# Mutating an antibody Fv against a Bacteroidota thioesterase domain-containing protein

Target sequence: MNIEELNNFCKDTLIGHLDIEFLEYGPDFVLARMPVDSKKIQPMGILHGGASLALAETVASVGSYFLVDPEKYAVMGMQVSGNHINPVTGGTVYARAELLHKGTMTHIWDVRIETEDKKPAALIRVTMAVVEKEKLRNK

Starting Fv: VH: EVQLQQSGPELVKPGASVKMSCKASGYGVIHVNIHWVKQKPGQGLEWIGYILIKSGKTKYNEKFKGKATLTSDKSSSTAYMELSSLASEDSAVYYCAREYNHSTIGYWGQGTLVTVSA VL: NIMMTQSPSSLAVSAGEKVTMSCKSSQSLYYEYFEYNRLAWYQQKPGQSPKLLIYWASKRQSGVPDRFTGSGSGTDFTLTISSVQAEDLAVYYCHQDYDLNTFGGGTKLEIK

The site on this thioesterase domain-containing protein lay mostly on strands, with Leu23, Phe29, Leu31 and Tyr94 set among charged residues such as Arg96, Arg112 and Glu114, beside a loop carrying Glu116 and Lys118.

Binder residues are marked VH or VL and numbered sequentially along each chain; unmarked residues are the target's. All structures and binding effects came from computation rather than measurement. Each step was made on the best design so far, the incumbent.

## Step 1: VH histidine 31 to tyrosine, VH histidine 102 to tyrosine

VH His31 hydrogen-bonded to Glu21 and Arg33, while VH His102 lay against Leu31, Tyr94 and Lys118 and bonded to Glu114. With both made tyrosine, predicted binding stayed about level, and the starting design remained the incumbent.

VH Tyr31 traded those hydrogen bonds for packing against Tyr94, and VH Tyr102 bonded to the Glu116 backbone instead of Glu114. Gains and losses may have cancelled.

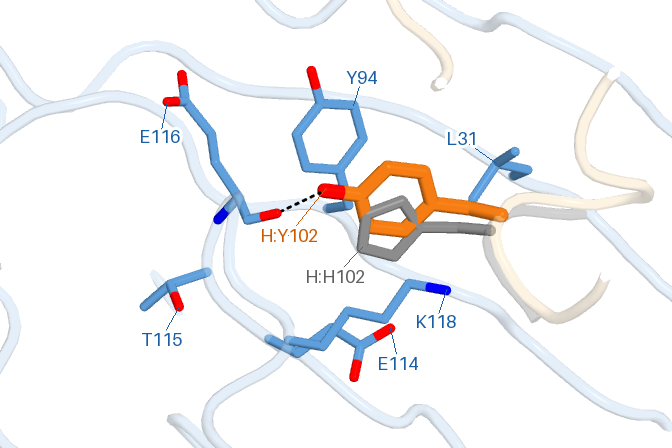
VH histidine 102 to tyrosine near Leu31, Tyr94, Glu114 and Glu116, with the old side chain gray, the new one orange and target residues blue. Here and below, any dashes link polar atoms that lie close in one sampled model; the description keeps to bonds found in a majority of the models.

## Step 2: VH asparagine 101 to methionine, VH histidine 102 to arginine

In CDR-H3, VH Asn101 touched Phe29 and hydrogen-bonded to Glu24 and Arg96, next to the bond from VH His102 to Glu114. The predicted result was a large gain, and this variant became the incumbent.

VH Met101 lay against Phe29, Arg96 and Glu98. VH Arg102 kept the Leu31 and Tyr94 contacts, formed a salt bridge with Glu114 and bonded to the Thr115 and Glu116 backbones. Arginine's long stem and charged tip probably suited this greasy patch with its acidic edge, though neither mutation was tested alone.

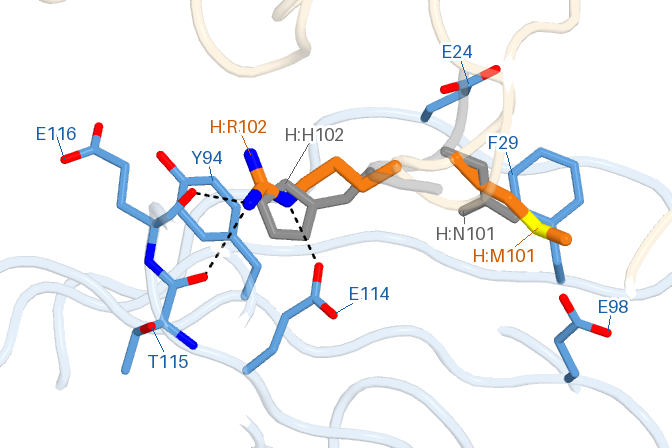
VH asparagine 101 to methionine and VH histidine 102 to arginine, with Phe29, Tyr94, Glu98 and Glu114.

## Step 3: VH arginine 102 to phenylalanine, VL tyrosine 33 to aspartate

VH Arg102 paired with Glu114, and VL Tyr33 rested on Ile85 and Pro120. The double mutant was classed as strongly affinity-reducing in the prediction and was dropped.

VH Phe102 kept the hydrophobic contacts but lost the salt bridge and hydrogen bonds. VL Asp33 lost Pro120 and put a charge beside nonpolar Ile85. Either could have been costly.

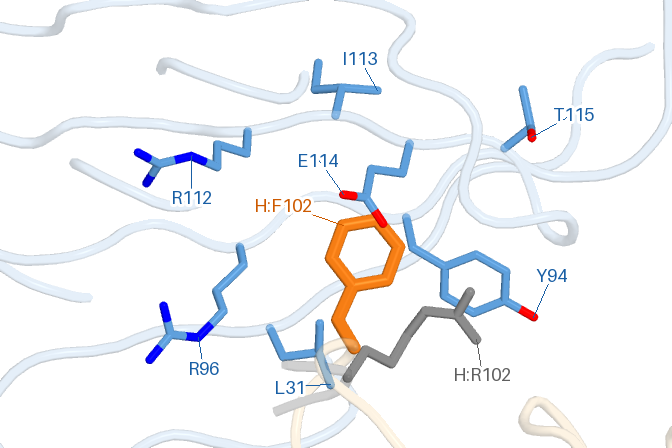
VH arginine 102 to phenylalanine among Leu31, Tyr94, Arg96 and Glu114.

## Step 4: VH lysine 57 to asparagine, VL tyrosine 33 to phenylalanine

VH Lys57 had no lasting partner in the incumbent, while VL Tyr33 covered Ile85 and Pro120. Under these mutations, modelled affinity moved sharply downward, and the incumbent stood.

VH Asn57 only grazed Glu116, and VL Phe33 kept both contacts. A few contacts shifted elsewhere, but the interface did not explain so large a loss.

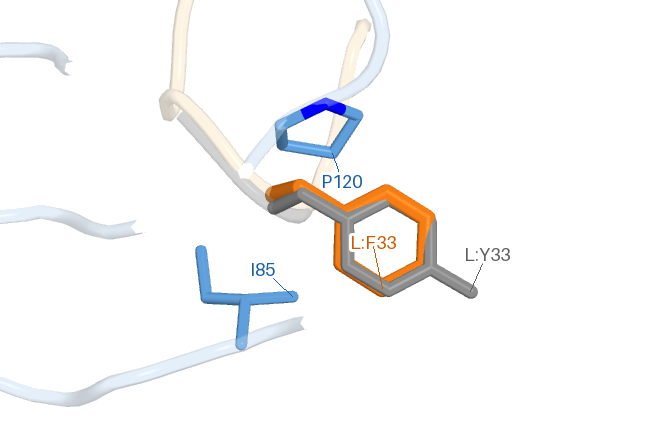
VL tyrosine 33 to phenylalanine beside Ile85 and Pro120.

## Step 5: VH lysine 54 to glutamate, VH methionine 101 to histidine

VH Lys54 sat near the similarly charged Arg33, and VH Met101 touched Phe29, Arg96 and Glu98. With both replaced, predicted binding hardly changed, and neither mutation was kept.

VH Glu54 ended up near Glu116, apparently exchanging one repulsion for another. VH His101 preserved the Phe29 and Arg96 packing and bonded to Glu98, suggesting that methionine was not the only workable fit.

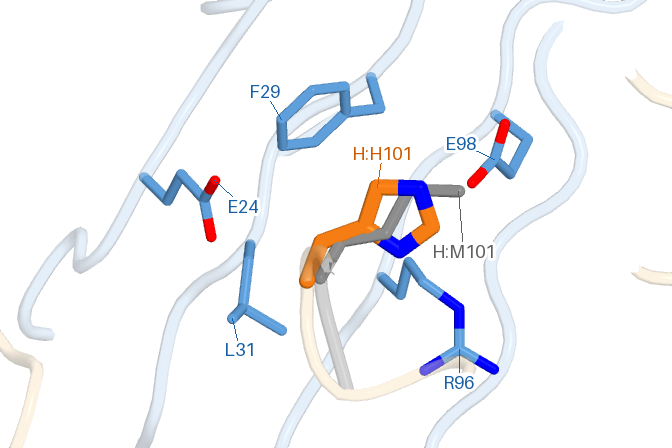
VH methionine 101 to histidine with Phe29, Leu31, Arg96 and Glu98.

## Step 6: VL phenylalanine 34 to tryptophan, VL glutamine 61 to leucine

VL Phe34 in CDR-L1 contacted Ile85, Arg112, Glu114 and Pro120, whereas VL Gln61 made no stable contact. Computed binding showed a gain over the incumbent, and both mutations were carried forward.

VL Trp34 kept Arg112 and Pro120 and exchanged the others for Ile113, Ala122 and Leu123. The larger ring plausibly covered this hydrophobic stretch better. VL Leu61 also lacked a partner, but an indirect contribution could not be excluded.

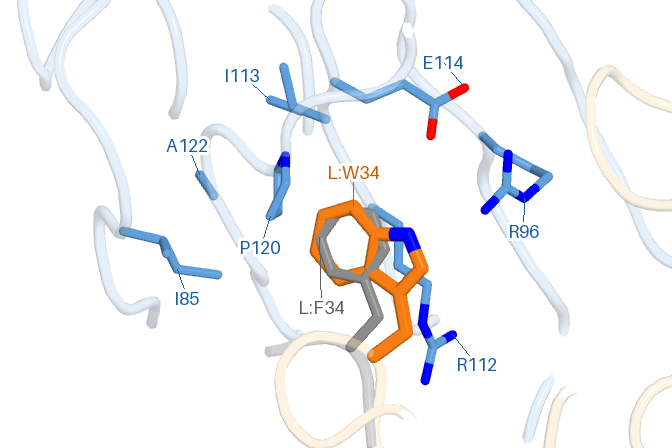
VL phenylalanine 34 to tryptophan among Arg112, Ile113, Pro120 and Ala122.

## Step 7: VH histidine 31 to phenylalanine, VH arginine 102 to tryptophan

VH His31 touched Leu23, Arg33 and Tyr94, and VH Arg102 held Glu114 and the adjoining backbone. The prediction classed this pair as strongly affinity-reducing, so it was discarded.

VH Phe31 held Tyr94 only through a backbone hydrogen bond. VH Trp102 packed broadly and hydrogen-bonded to Glu114, but a neutral ring probably could not replace the salt bridge and the bonds to Thr115 and Glu116.

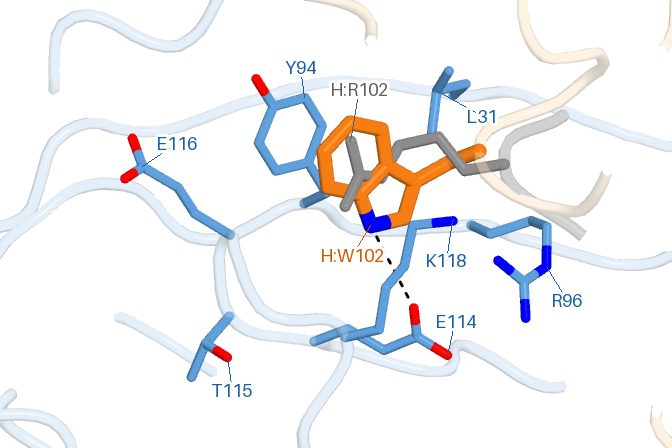
VH arginine 102 to tryptophan near Tyr94, Glu114, Thr115 and Glu116.

## Step 8: VH methionine 101 to arginine, VH arginine 102 to tryptophan

VH Met101 lay on Phe29 and Arg96, and VH Arg102 bridged to Glu114. Under these mutations, predicted affinity fell steeply, leaving the incumbent in place.

VH Arg101 formed a salt bridge with Asp28 but left Arg96, while VH Trp102 again lacked the charge to pair with Glu114. A salt bridge one position over seemed to be no substitute.

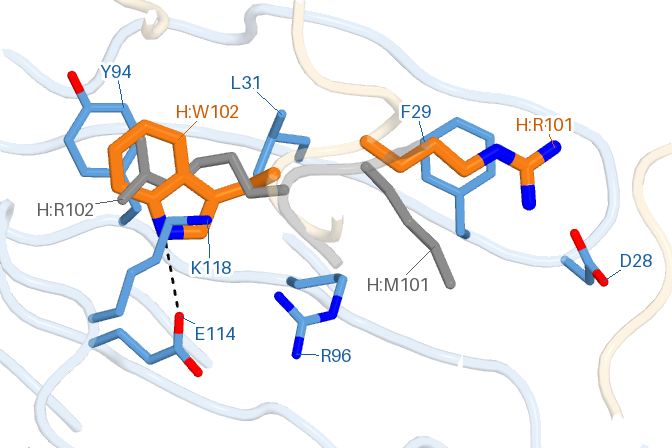
VH methionine 101 to arginine and VH arginine 102 to tryptophan, with Asp28, Phe29, Arg96 and Glu114.

## Step 9: VL tyrosine 36 to tryptophan, VL lysine 59 to histidine

VL Tyr36 hydrogen-bonded to Arg96 and leaned on Arg112, and VL Lys59 paired with Asp28. When both were changed, predicted binding went far down, and the variant was set aside.

VL Trp36 retained only Arg112, and VL His59 found no steady partner. Losing both the hydroxyl bond and the salt bridge was the likely cause.

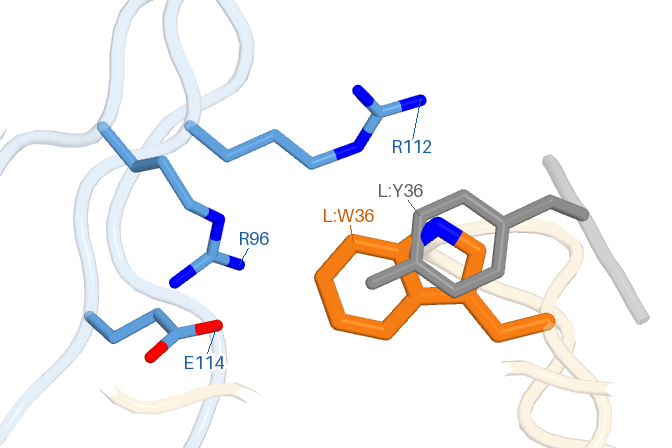
VL tyrosine 36 to tryptophan beside Arg96, Arg112 and Glu114.

## Step 10: VH tyrosine 100 to tryptophan, VL tyrosine 33 to phenylalanine

VH Tyr100 rested against Phe29, and VL Tyr33 against Ile85 and Pro120. The computed result was a loss relative to the incumbent, which was retained.

Both new rings kept the same partners, so local contacts offered no explanation. Elsewhere, hydrogen bonds from VH Tyr27 to Asn7 and VH His31 to Tyr94 disappeared, although other contacts formed.

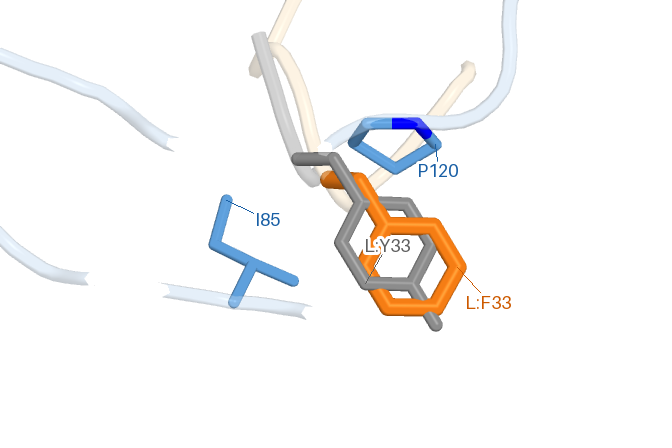
VL tyrosine 33 to phenylalanine with Ile85 and Pro120.

## Step 11: VH serine 103 to glutamate, VL lysine 59 to leucine

VH Ser103 made a backbone hydrogen bond to Lys118, and VL Lys59 a salt bridge to Asp28. This mutant was predicted to be affinity-reducing and was not kept.

VH Glu103 gained a salt bridge with Arg96, but VL Leu59 lost Asp28 and merely brushed Glu98. Bonds from VH Met101 to Arg96 and VH Arg102 to Thr115 also vanished. Together these losses may have outweighed the new pairing.

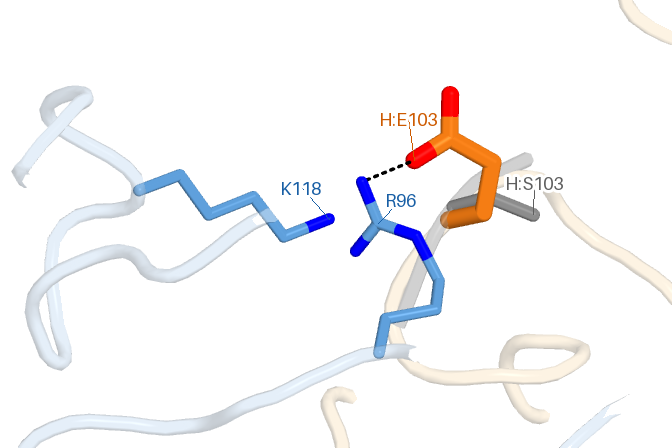
VH serine 103 to glutamate near Arg96 and Lys118.

## Step 12: VH histidine 31 to tyrosine, VH tyrosine 100 to glycine

VH His31 contacted Leu23, Arg33 and Tyr94, and VH Tyr100 contacted Phe29. Under this pair, modelled affinity dropped sharply, and the incumbent stayed.

The complex could not be modelled reliably, so no new contacts could be read. Since VH Tyr31 had appeared tolerable in step 1, suspicion fell on the glycine, which removed a ring and may have loosened CDR-H3.

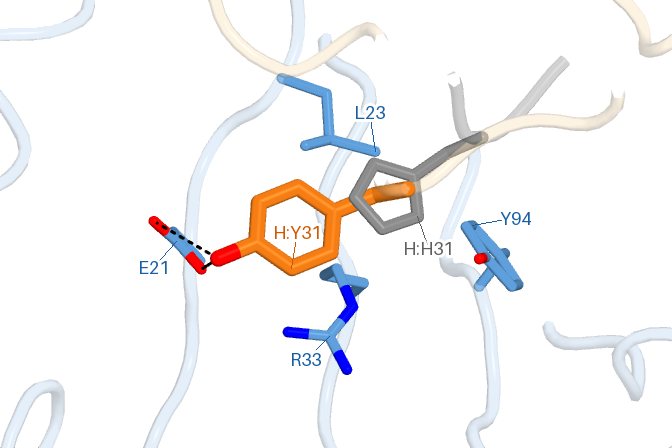
VH histidine 31 to tyrosine with Glu21, Leu23, Arg33 and Tyr94.

## Step 13: VH histidine 31 to tyrosine, VH valine 32 to phenylalanine

In CDR-H1, VH His31 touched Leu23, Arg33 and Tyr94, while VH Val32 had no consistent contact. With both mutations made, predicted binding went up, giving a new incumbent.

VH Tyr31 kept that packing, minus a hydrogen bond to Tyr94, and VH Phe32 reached Leu23 and Leu31. Covering those leucines was a plausible source of the gain, though the two mutations were not separated.

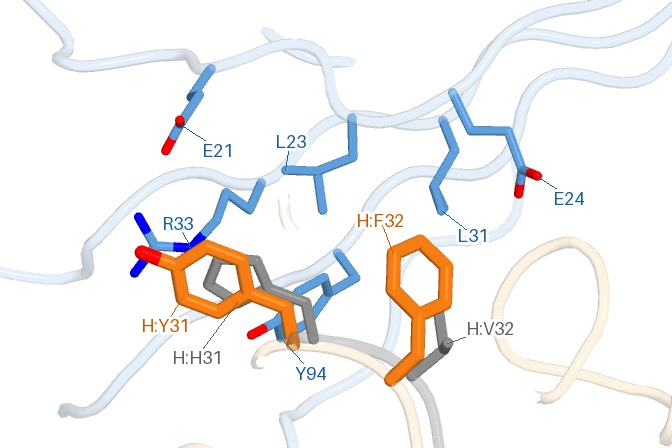
VH histidine 31 to tyrosine and VH valine 32 to phenylalanine, with Leu23, Leu31, Arg33 and Tyr94.

## Step 14: VH tyrosine 31 to isoleucine, VL tyrosine 36 to glutamate

VH Tyr31 lay against Leu23, Arg33 and Tyr94, and VL Tyr36 engaged Arg96 and Arg112. The predicted result was a large loss, and the variant was rejected.

VH Ile31 lost Tyr94, and neighbouring VH Phe32 slipped off Leu23. VL Glu36 formed a salt bridge with Arg112 but gave up Arg96. The charge pair apparently could not make up for removing two rings.

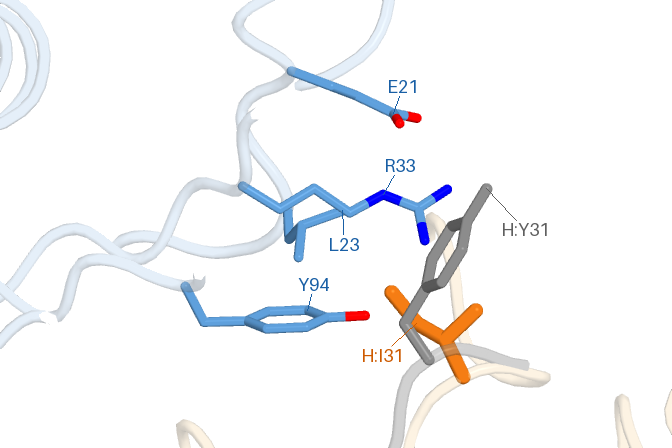
VH tyrosine 31 to isoleucine near Glu21, Leu23, Arg33 and Tyr94.

## The mutations carried forward

Best design: VH: EVQLQQSGPELVKPGASVKMSCKASGYGVIYFNIHWVKQKPGQGLEWIGYILIKSGKTKYNEKFKGKATLTSDKSSSTAYMELSSLASEDSAVYYCAREYMRSTIGYWGQGTLVTVSA VL: NIMMTQSPSSLAVSAGEKVTMSCKSSQSLYYEYWEYNRLAWYQQKPGQSPKLLIYWASKRLSGVPDRFTGSGSGTDFTLTISSVQAEDLAVYYCHQDYDLNTFGGGTKLEIK

The step 13 design was the best overall, predicted to bind far better than the start, with a confidently modelled interface. It carried VH Met101 and VH Arg102 from step 2, VL Trp34 and VL Leu61 from step 6, and VH Tyr31 and VH Phe32 from step 13.

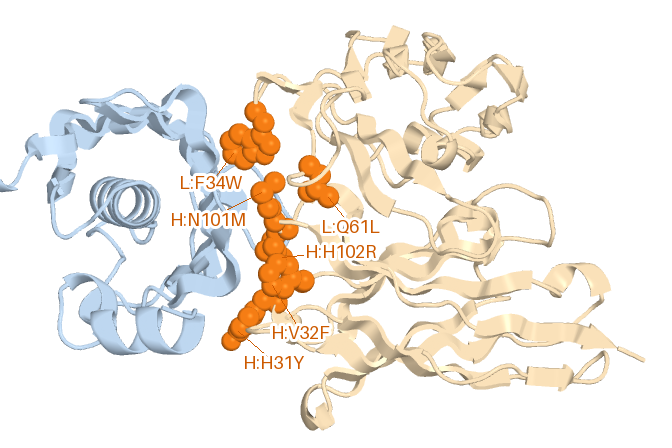
The whole final complex, with the target pale blue, the binder pale orange and side chains that differ from the start as orange spheres.

## What the predictions favored

In CDR-H3, the predictions favored arginine at VH 102, lying across Leu31 and Tyr94 to reach Glu114. Beside it they favored tyrosine at VH 100 against Phe29, and a side chain at VH 101 able to pack against both Phe29 and Arg96, as methionine and histidine did.

Around that centre, they favored aromatic rings: at VH 31 and VH 32 over Leu23, Leu31 and Tyr94, tryptophan at VL 34 on the Ile113 and Pro120 patch, and tyrosines at VL 33 and VL 36. Lysine at VL 59 supplied a partner for Asp28.

Because mutations came in pairs, the warnings are inferences. The predictions disfavored variants that replaced VH Arg102 with a ring, put glycine at VH 100, or altered VL Tyr33, VL Tyr36 or VL Lys59. New salt bridges from VH 101, VH 103 or VL 36 did not pay when established packing and polar contacts were lost alongside them.